# Designing a minibinder for the AbiEi antitoxin

Target sequence: MYVCAIICTMKDVVLTYESALEKAGSRGALETKVRSGGLFKIGRGIYSSSEHPDPLVVAHVLYPDAVITMDSALASYGLTDVPPDKVHLATARDATRISRPGYRQYFMERELLDPGAVERDIGHGIIRIYDRERLLVEVMRRQATLPLDYYREIIASYRRISEDLDIRLVEDYMALFKRQDAMFGILQREVL

Starting binder: NEEVEQRQFELEDYIDDDDLEGFLKLYKELVKNAKSEEDKKAYEAAAEKMLKKYEGMKARLNQ

Here is the predicted structure of the unmutated complex.
Amino acid sequence: MYVCAIICTMKDVVLTYESALEKAGSRGALETKVRSGGLFKIGRGIYSSSEHPDPLVVAHVLYPDAVITMDSALASYGLTDVPPDKVHLATARDATRISRPGYRQYFMERELLDPGAVERDIGHGIIRIYDRERLLVEVMRRQATLPLDYYREIIASYRRISEDLDIRLVEDYMALFKRQDAMFGILQREVL
Amino acid sequence: NEEVEQRQFELEDYIDDDDLEGFLKLYKELVKNAKSEEDKKAYEAAAEKMLKKYEGMKARLNQ
């Protein structure tokens, strides 16, 4: 009970300017909250109850249609020990380029963006992220461009959890892409 | 600096998507519109490296 109450009160409140303005009631009231330390301005048009909110929660508030992927998603699932230096987001190919620092944007054809995207409660807030099966396909698709040691670490991590994976679902996601036969070989030889 | 890095990631995305046409189109645009000679050279070096990776991959698949 005590530990649960503490955990429940540790959520980050992250607000756009419009949401922060609405809650404050006026621009002057919002400015007063920020000046007094009752709310932190953590970037252009983004506010939080924490000075250092979870960057994945911030990303979801700023970019609700984006899907957390690659380094950020791998770290979130504990599939890598390497802390990400950027928030990795998949967006539609026609989406506006993210101009904020600290983001790595992956442009995808719209029909390829959403398969495997799920909402996940990470304790600090809600995020939109690829499930582990889709994330494996994203890693395998990028074998040619990922650093070799990093790629091998991730595949080894997936091998450790292979009994927990829905292999049918992995195969369904692979079928969306041109190189599914090559990826099927990788799956059978190196993950299973 | 972050702009150049993100544009290089976008070039990589085309390689990973097996989309040489899209890669070349973006590359030409980046070189033409580069803000400095340093940025232009960075795009040229990155693209050369990525194209070598792409050609090696295609050659292996054709074996």

The target is an AbiEi antitoxin, a transcriptional regulator of a type IV toxin-antitoxin system from the Terrabacteria group. The binder has 63 residues, so any higher number below belongs to the target. All structures and outcomes are computed, and however reasonable the effects on binding look, none has been measured.

The site is rich in positive charge. It includes a strand running from Y103 to F107, helical residues R141 and R142, and loops carrying K86, R93, R97, A144, T145, K178 and R179. The starting binder lays its acidic first helix across this surface, with salt bridges from E5 to K86, E10 to R97, D13 to R104, and D17 to R93 and R141. From helix 3, M57 rests against R179.

Each round alters the baseline, meaning the best design so far, and is judged against it.

## Round 1: D13L

What happens when leucine replaces aspartate 13 in helix 1?

Prediction: D13L gives a predicted loss. D13 forms a salt bridge with target R104, which uncharged leucine cannot do. That may be the cost, but the variant cannot be placed reliably on the target, so its contacts are unknown. D13 stays.

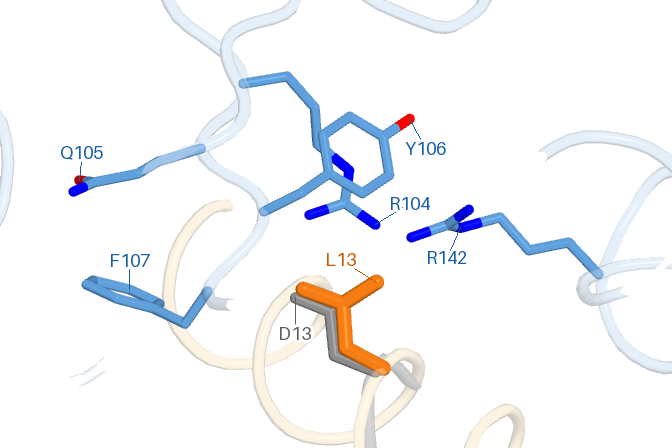
D13L overlaid on the baseline pose near target R104, Y106 and R142, with the old side chain gray, the new one orange and target residues blue. Here and below, any dashes link polar atoms that lie close in one sampled model; a bond that most other predictions lack is treated as absent in the text.

## Round 2: E12H

How does histidine fare in place of the neighboring glutamate?

Prediction: The result of E12H is a predicted loss. E12 only grazes target R104 and T145, and the variant has no dependable binding position. Such light contacts explain little, though giving up a negative charge near a positive surface may matter. The baseline keeps E12.

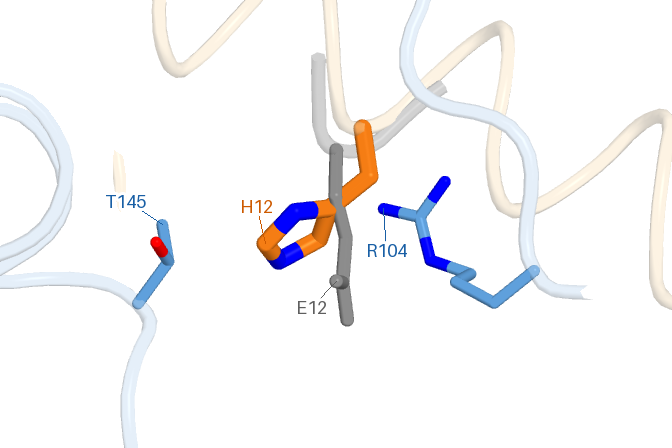
E12H beside target R104 and T145.

## Round 3: K53I

What follows from exchanging lysine 53 in helix 3 for isoleucine?

Prediction: K53I brings a large predicted gain. Lysine scarcely reaches target A144 and T145, whereas isoleucine packs against A144. A branched hydrocarbon probably suits the alanine methyl group, and removing a positive charge may also ease the approach to this basic site. I53 enters the baseline.

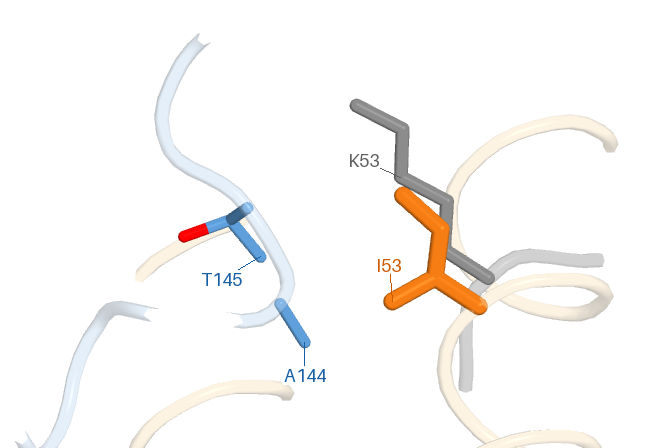
K53I with target A144 and T145.

## Round 4: I15Q

What does glutamine do in place of isoleucine 15, late in helix 1?

Prediction: A large predicted loss follows I15Q. I15 lightly brushes target T145 and R179, while Q15 lies at the fringe of R141 and R142. The binder shifts: D13 gains packing against target Y106, but D16 loses its packing against R142 and T145 and its hydrogen bond to T145. Isoleucine may therefore help seat the helix despite little direct contact, and it is retained.

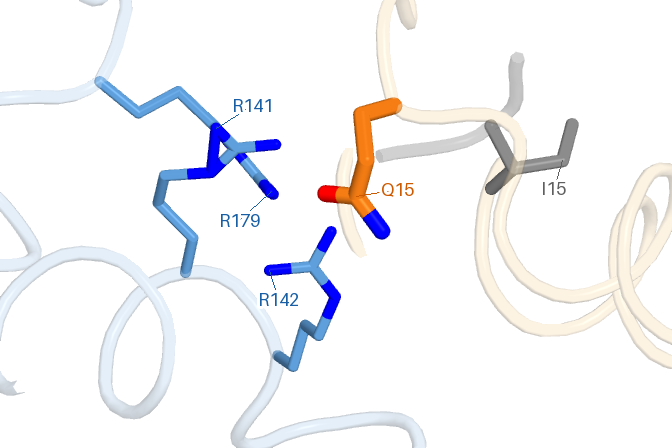
I15Q near target R141, R142 and R179, with the old binder overlaid on the new pose.

## Round 5: R7E

What is the effect of reversing the charge at position 7 in helix 1?

Prediction: R7E produces a large predicted loss. R7 lies against target R97 even though both are positive. Glutamate looks like a natural partner for R97, yet the variant yields no trustworthy pose. The contacts do not explain this result, a reminder that charge pairing alone is an incomplete guide. R7 remains.

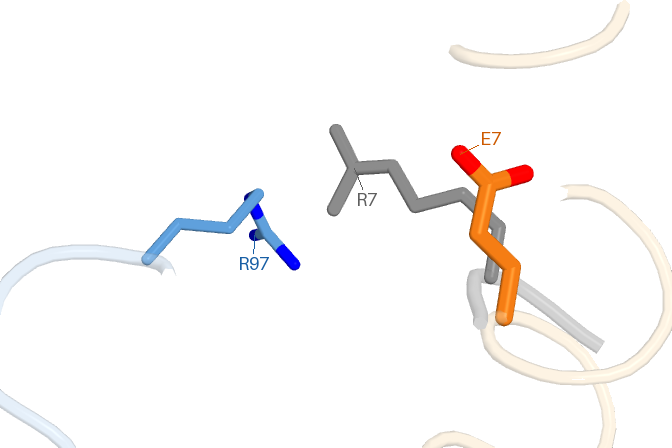
R7E near target R97, with the variant overlaid on the baseline pose.

## Round 6: F9W

How does tryptophan compare with phenylalanine in the middle of helix 1?

Prediction: F9W leaves predicted binding about level. F9 packs against target R104, and the larger ring keeps that contact while also reaching K86. Aromatic faces often pair well with positive side chains, so either ring may serve here. The extra reach brings no clear benefit, and the baseline keeps F9.

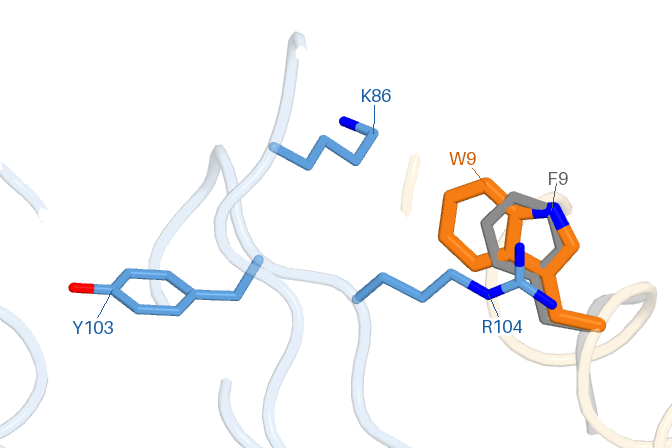
F9W among target K86, Y103 and R104.

## Round 7: D16N/R60M

What happens with asparagine at position 16 in helix 1 and methionine at position 60 in helix 3?

Prediction: Together, D16N/R60M give a predicted gain. N16 preserves the packing against target R142 and T145 and the hydrogen bond to T145, but lacks D16's backbone hydrogen bond to R179. Binder E12 now settles against T145. Position 60 has no lasting target contact before or after, although losing its positive charge offsets the negative charge lost at 16. Neither change can be credited alone, and both are carried forward.

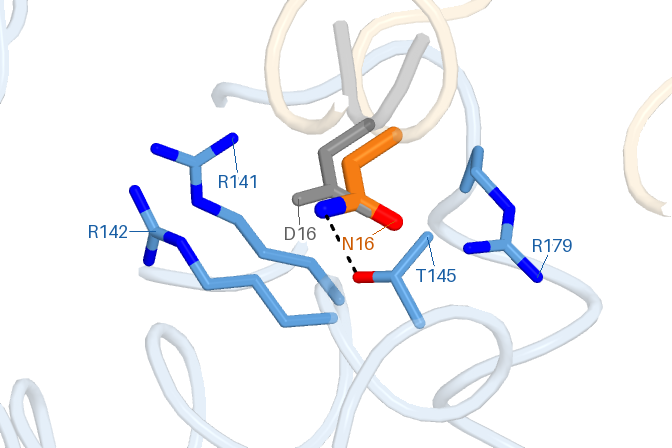
D16N with target R141, R142, T145 and R179.

## Round 8: F9M

What does a flexible methionine do at position 9?

Prediction: For F9M, the outcome is a predicted loss. Methionine still lies against target R104 and adds a backbone hydrogen bond to it, while binder D13 gains a salt bridge to the same arginine. A flat, rigid ring may offer R104 a better surface than these additions can make up for. F9 stays.

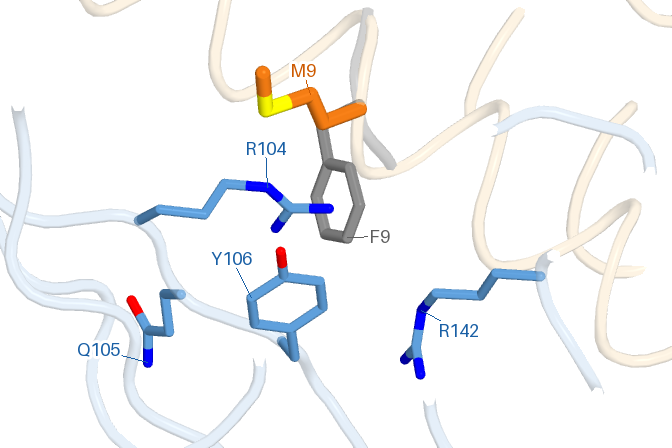
F9M near target R104, Q105, Y106 and R142.

## Round 9: R7L/D18K

How does the binder respond to leucine at position 7 and lysine at position 18, in the loop after helix 1?

Prediction: R7L/D18K comes out as a predicted loss. L7 packs against target R97 without arginine's like charge. D18 only skims target K178, whereas K18 presses against R179, creating a new pairing of positive charges. That repulsion could contribute, but so could the removal of R7. Neither change is kept.

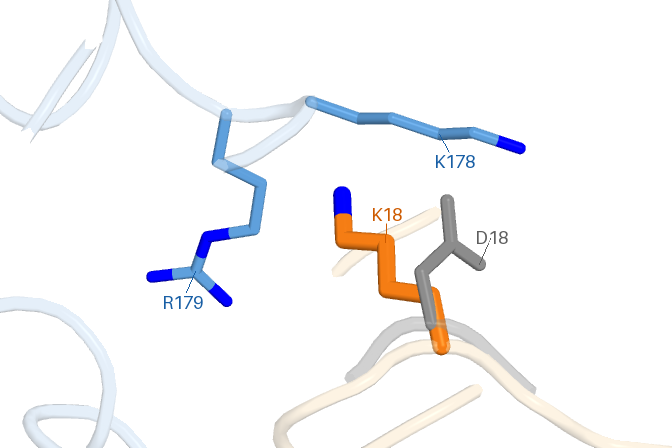
D18K beside target K178 and R179.

## Round 10: R7P

What comes of placing proline at position 7?

Prediction: R7P leads to a large predicted loss. The baseline holds R7 near target R97, while the variant has no reliable placement. Proline lacks the backbone NH needed for helical hydrogen bonding, so it probably distorts the helix that carries most of the interface. The baseline is unchanged.

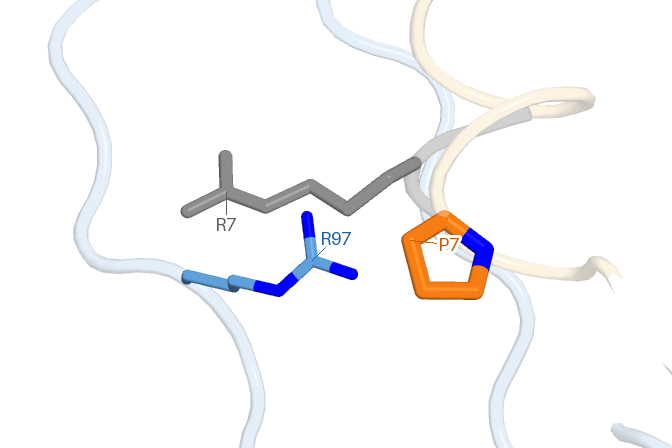
R7P next to target R97.

## Round 11: D18N

What if loop residue 18 becomes a neutral asparagine?

Prediction: D18N shows no clear predicted gain or loss. The marginal contact between D18 and target K178 disappears, and N18 finds no regular partner. Elsewhere, binder R7 gains packing against R97, and I53 against T145. The negative charge at 18 seems dispensable, but with no advantage to the change, D18 stays.

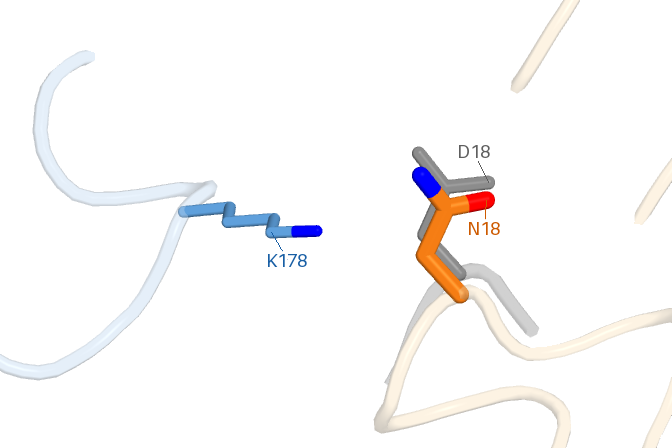
D18N near target K178.

## Round 12: F9E

How does an acidic side chain perform at position 9?

Prediction: A predicted loss accompanies F9E. Glutamate keeps the packing against target R104 and forms salt bridges with K86 and R104. Binder D13 also bridges to R104, and E12 and I53 gain contacts with T145. However, E2 and Q6 lose their hydrogen bonds to the backbone of target G102 and Q105, and Q6 no longer packs against Q105. The new charge pairs apparently do not repay the loss of the ring and these contacts. F9 is retained.

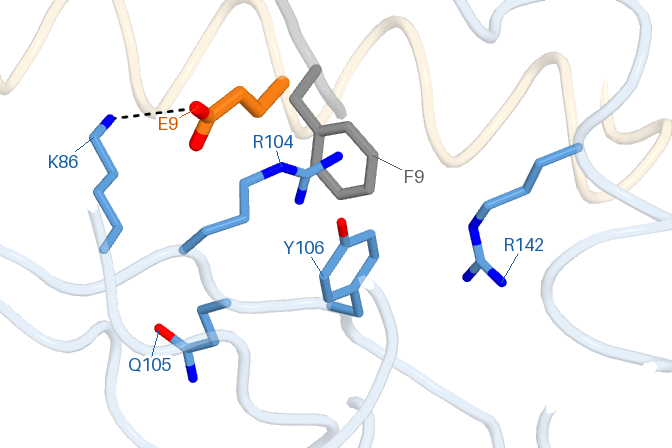
F9E with target K86, R104, Q105 and Y106.

## Round 13: N16E

What happens when position 16 takes a longer, charged glutamate?

Prediction: N16E results in a large predicted loss. E16 keeps asparagine's contacts with target R142 and T145 and adds a salt bridge to R142. Meanwhile, binder D13 loses its own bridge to R142, and E12 no longer packs against T145. The longer side chain may compete with its neighbors for the same partners. N16 remains.

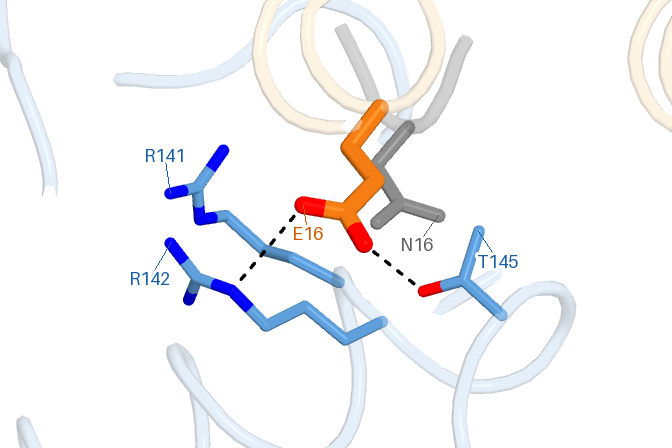
N16E beside target R141, R142 and T145.

## Round 14: F9Q

Where does polar, uncharged glutamine stand at position 9?

Prediction: F9Q registers a predicted loss. Glutamine touches target Y106 as well as phenylalanine's partner, R104. With methionine and glutamate also falling behind and tryptophan holding level, the simplest inference is that this position favors an aromatic ring. The baseline keeps F9.

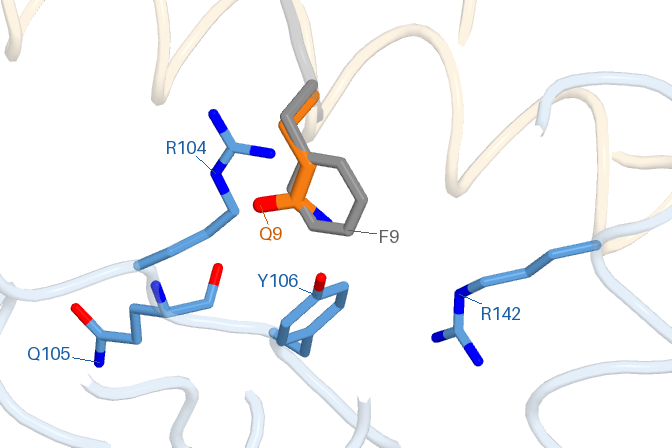
F9Q near target R104, Q105 and Y106.

## Round 15: E10D

What is the effect of shortening the acid at position 10 in helix 1?

Prediction: E10D causes a large predicted loss. Aspartate keeps the salt bridge to target R97 but gives up the packing against F107, and binder D13 loses its bridge to R142. Glutamate's extra methylene probably lets it meet the ring and the charge at once. E10 stays.

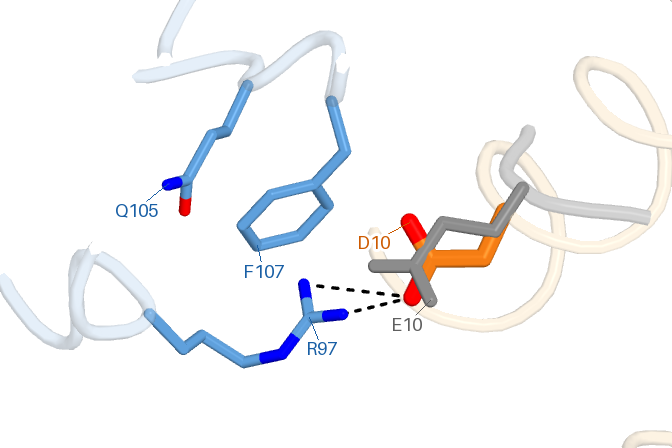
E10D with target R97, Q105 and F107.

## Round 16: N16H

How does histidine compare with asparagine at position 16?

Prediction: With N16H comes a large predicted loss. Histidine retains the contacts with target R142 and T145 and adds a hydrogen bond to the backbone of R141. Binder R7, E12 and D13 also gain contacts, with R97, R104 and F107 respectively. On helix 3, though, I53 and M57 both lose their packing against target A144. The bulkier residue may reseat helix 1 at the expense of helix 3, and N16 is kept.

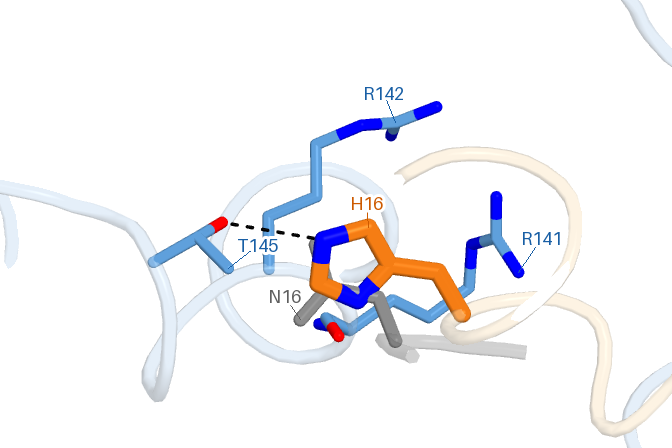
N16H among target R141, R142 and T145.

## Round 17: L61D

What does aspartate do in place of leucine 61 in helix 3?

Prediction: L61D yields a predicted gain. Leucine has no consistent target partner, whereas D61 forms a salt bridge with R179. Binder R7 and Y14 also gain packing against target R97 and R93. The new charge pair plausibly secures the end of helix 3, and D61 joins the baseline.

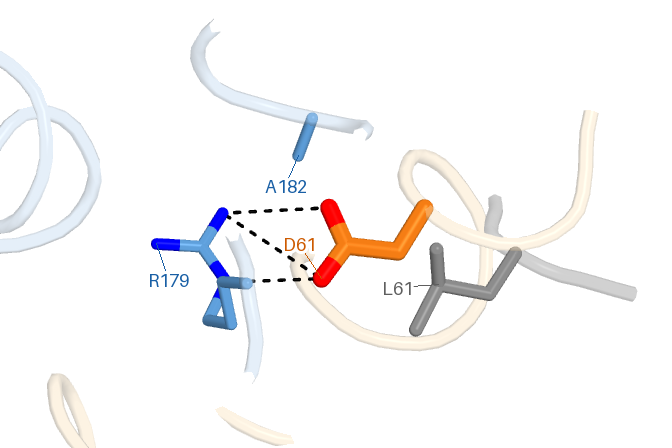
L61D beside target R179 and A182.

## The best design

The best design carries D16N/K53I/R60M/L61D. It shows a large predicted gain over the start, and its interface is modelled with confidence.

Final binder: NEEVEQRQFELEDYINDDDLEGFLKLYKELVKNAKSEEDKKAYEAAAEKMLKIYEGMKAMDNQ

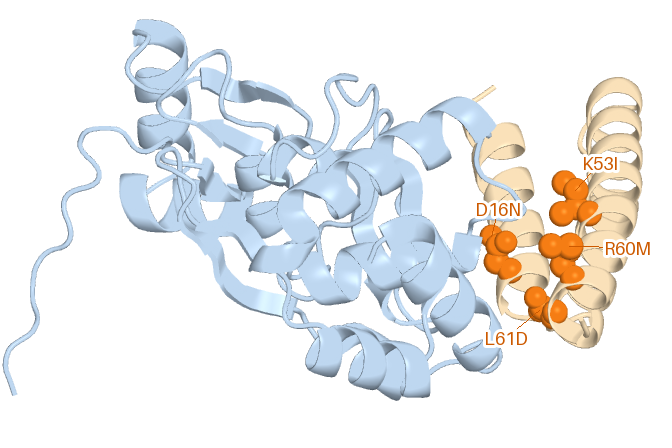
The whole final complex, with the target pale blue, the binder pale orange and side chains that differ from the start as orange spheres.

## What this target wants from a binder

The predictions favor an acidic first helix spanning the basic site, with E5, E10, D13 and D17 paired to target K86, R97, R142 and R141. E2 and Q6 hydrogen-bond to the target backbone, and Y14 to R93. Within that helix, they favor an aromatic ring at 9, glutamate's full length at 10, the acids at 12 and 13, isoleucine at 15 and a short polar residue at 16. Arginine remains the preferred choice at 7 despite the nearby like charge.

On helix 3, the predictions favor hydrophobic packing against target A144, supplied by I53 alongside M57, and an acid at 61 facing R179.

They argue against proline within helix 1, nonaromatic residues at 9, glutamine at 15 and larger side chains at 16. Above all, they caution against adding a salt bridge or hydrogen bond without checking which existing contacts it displaces.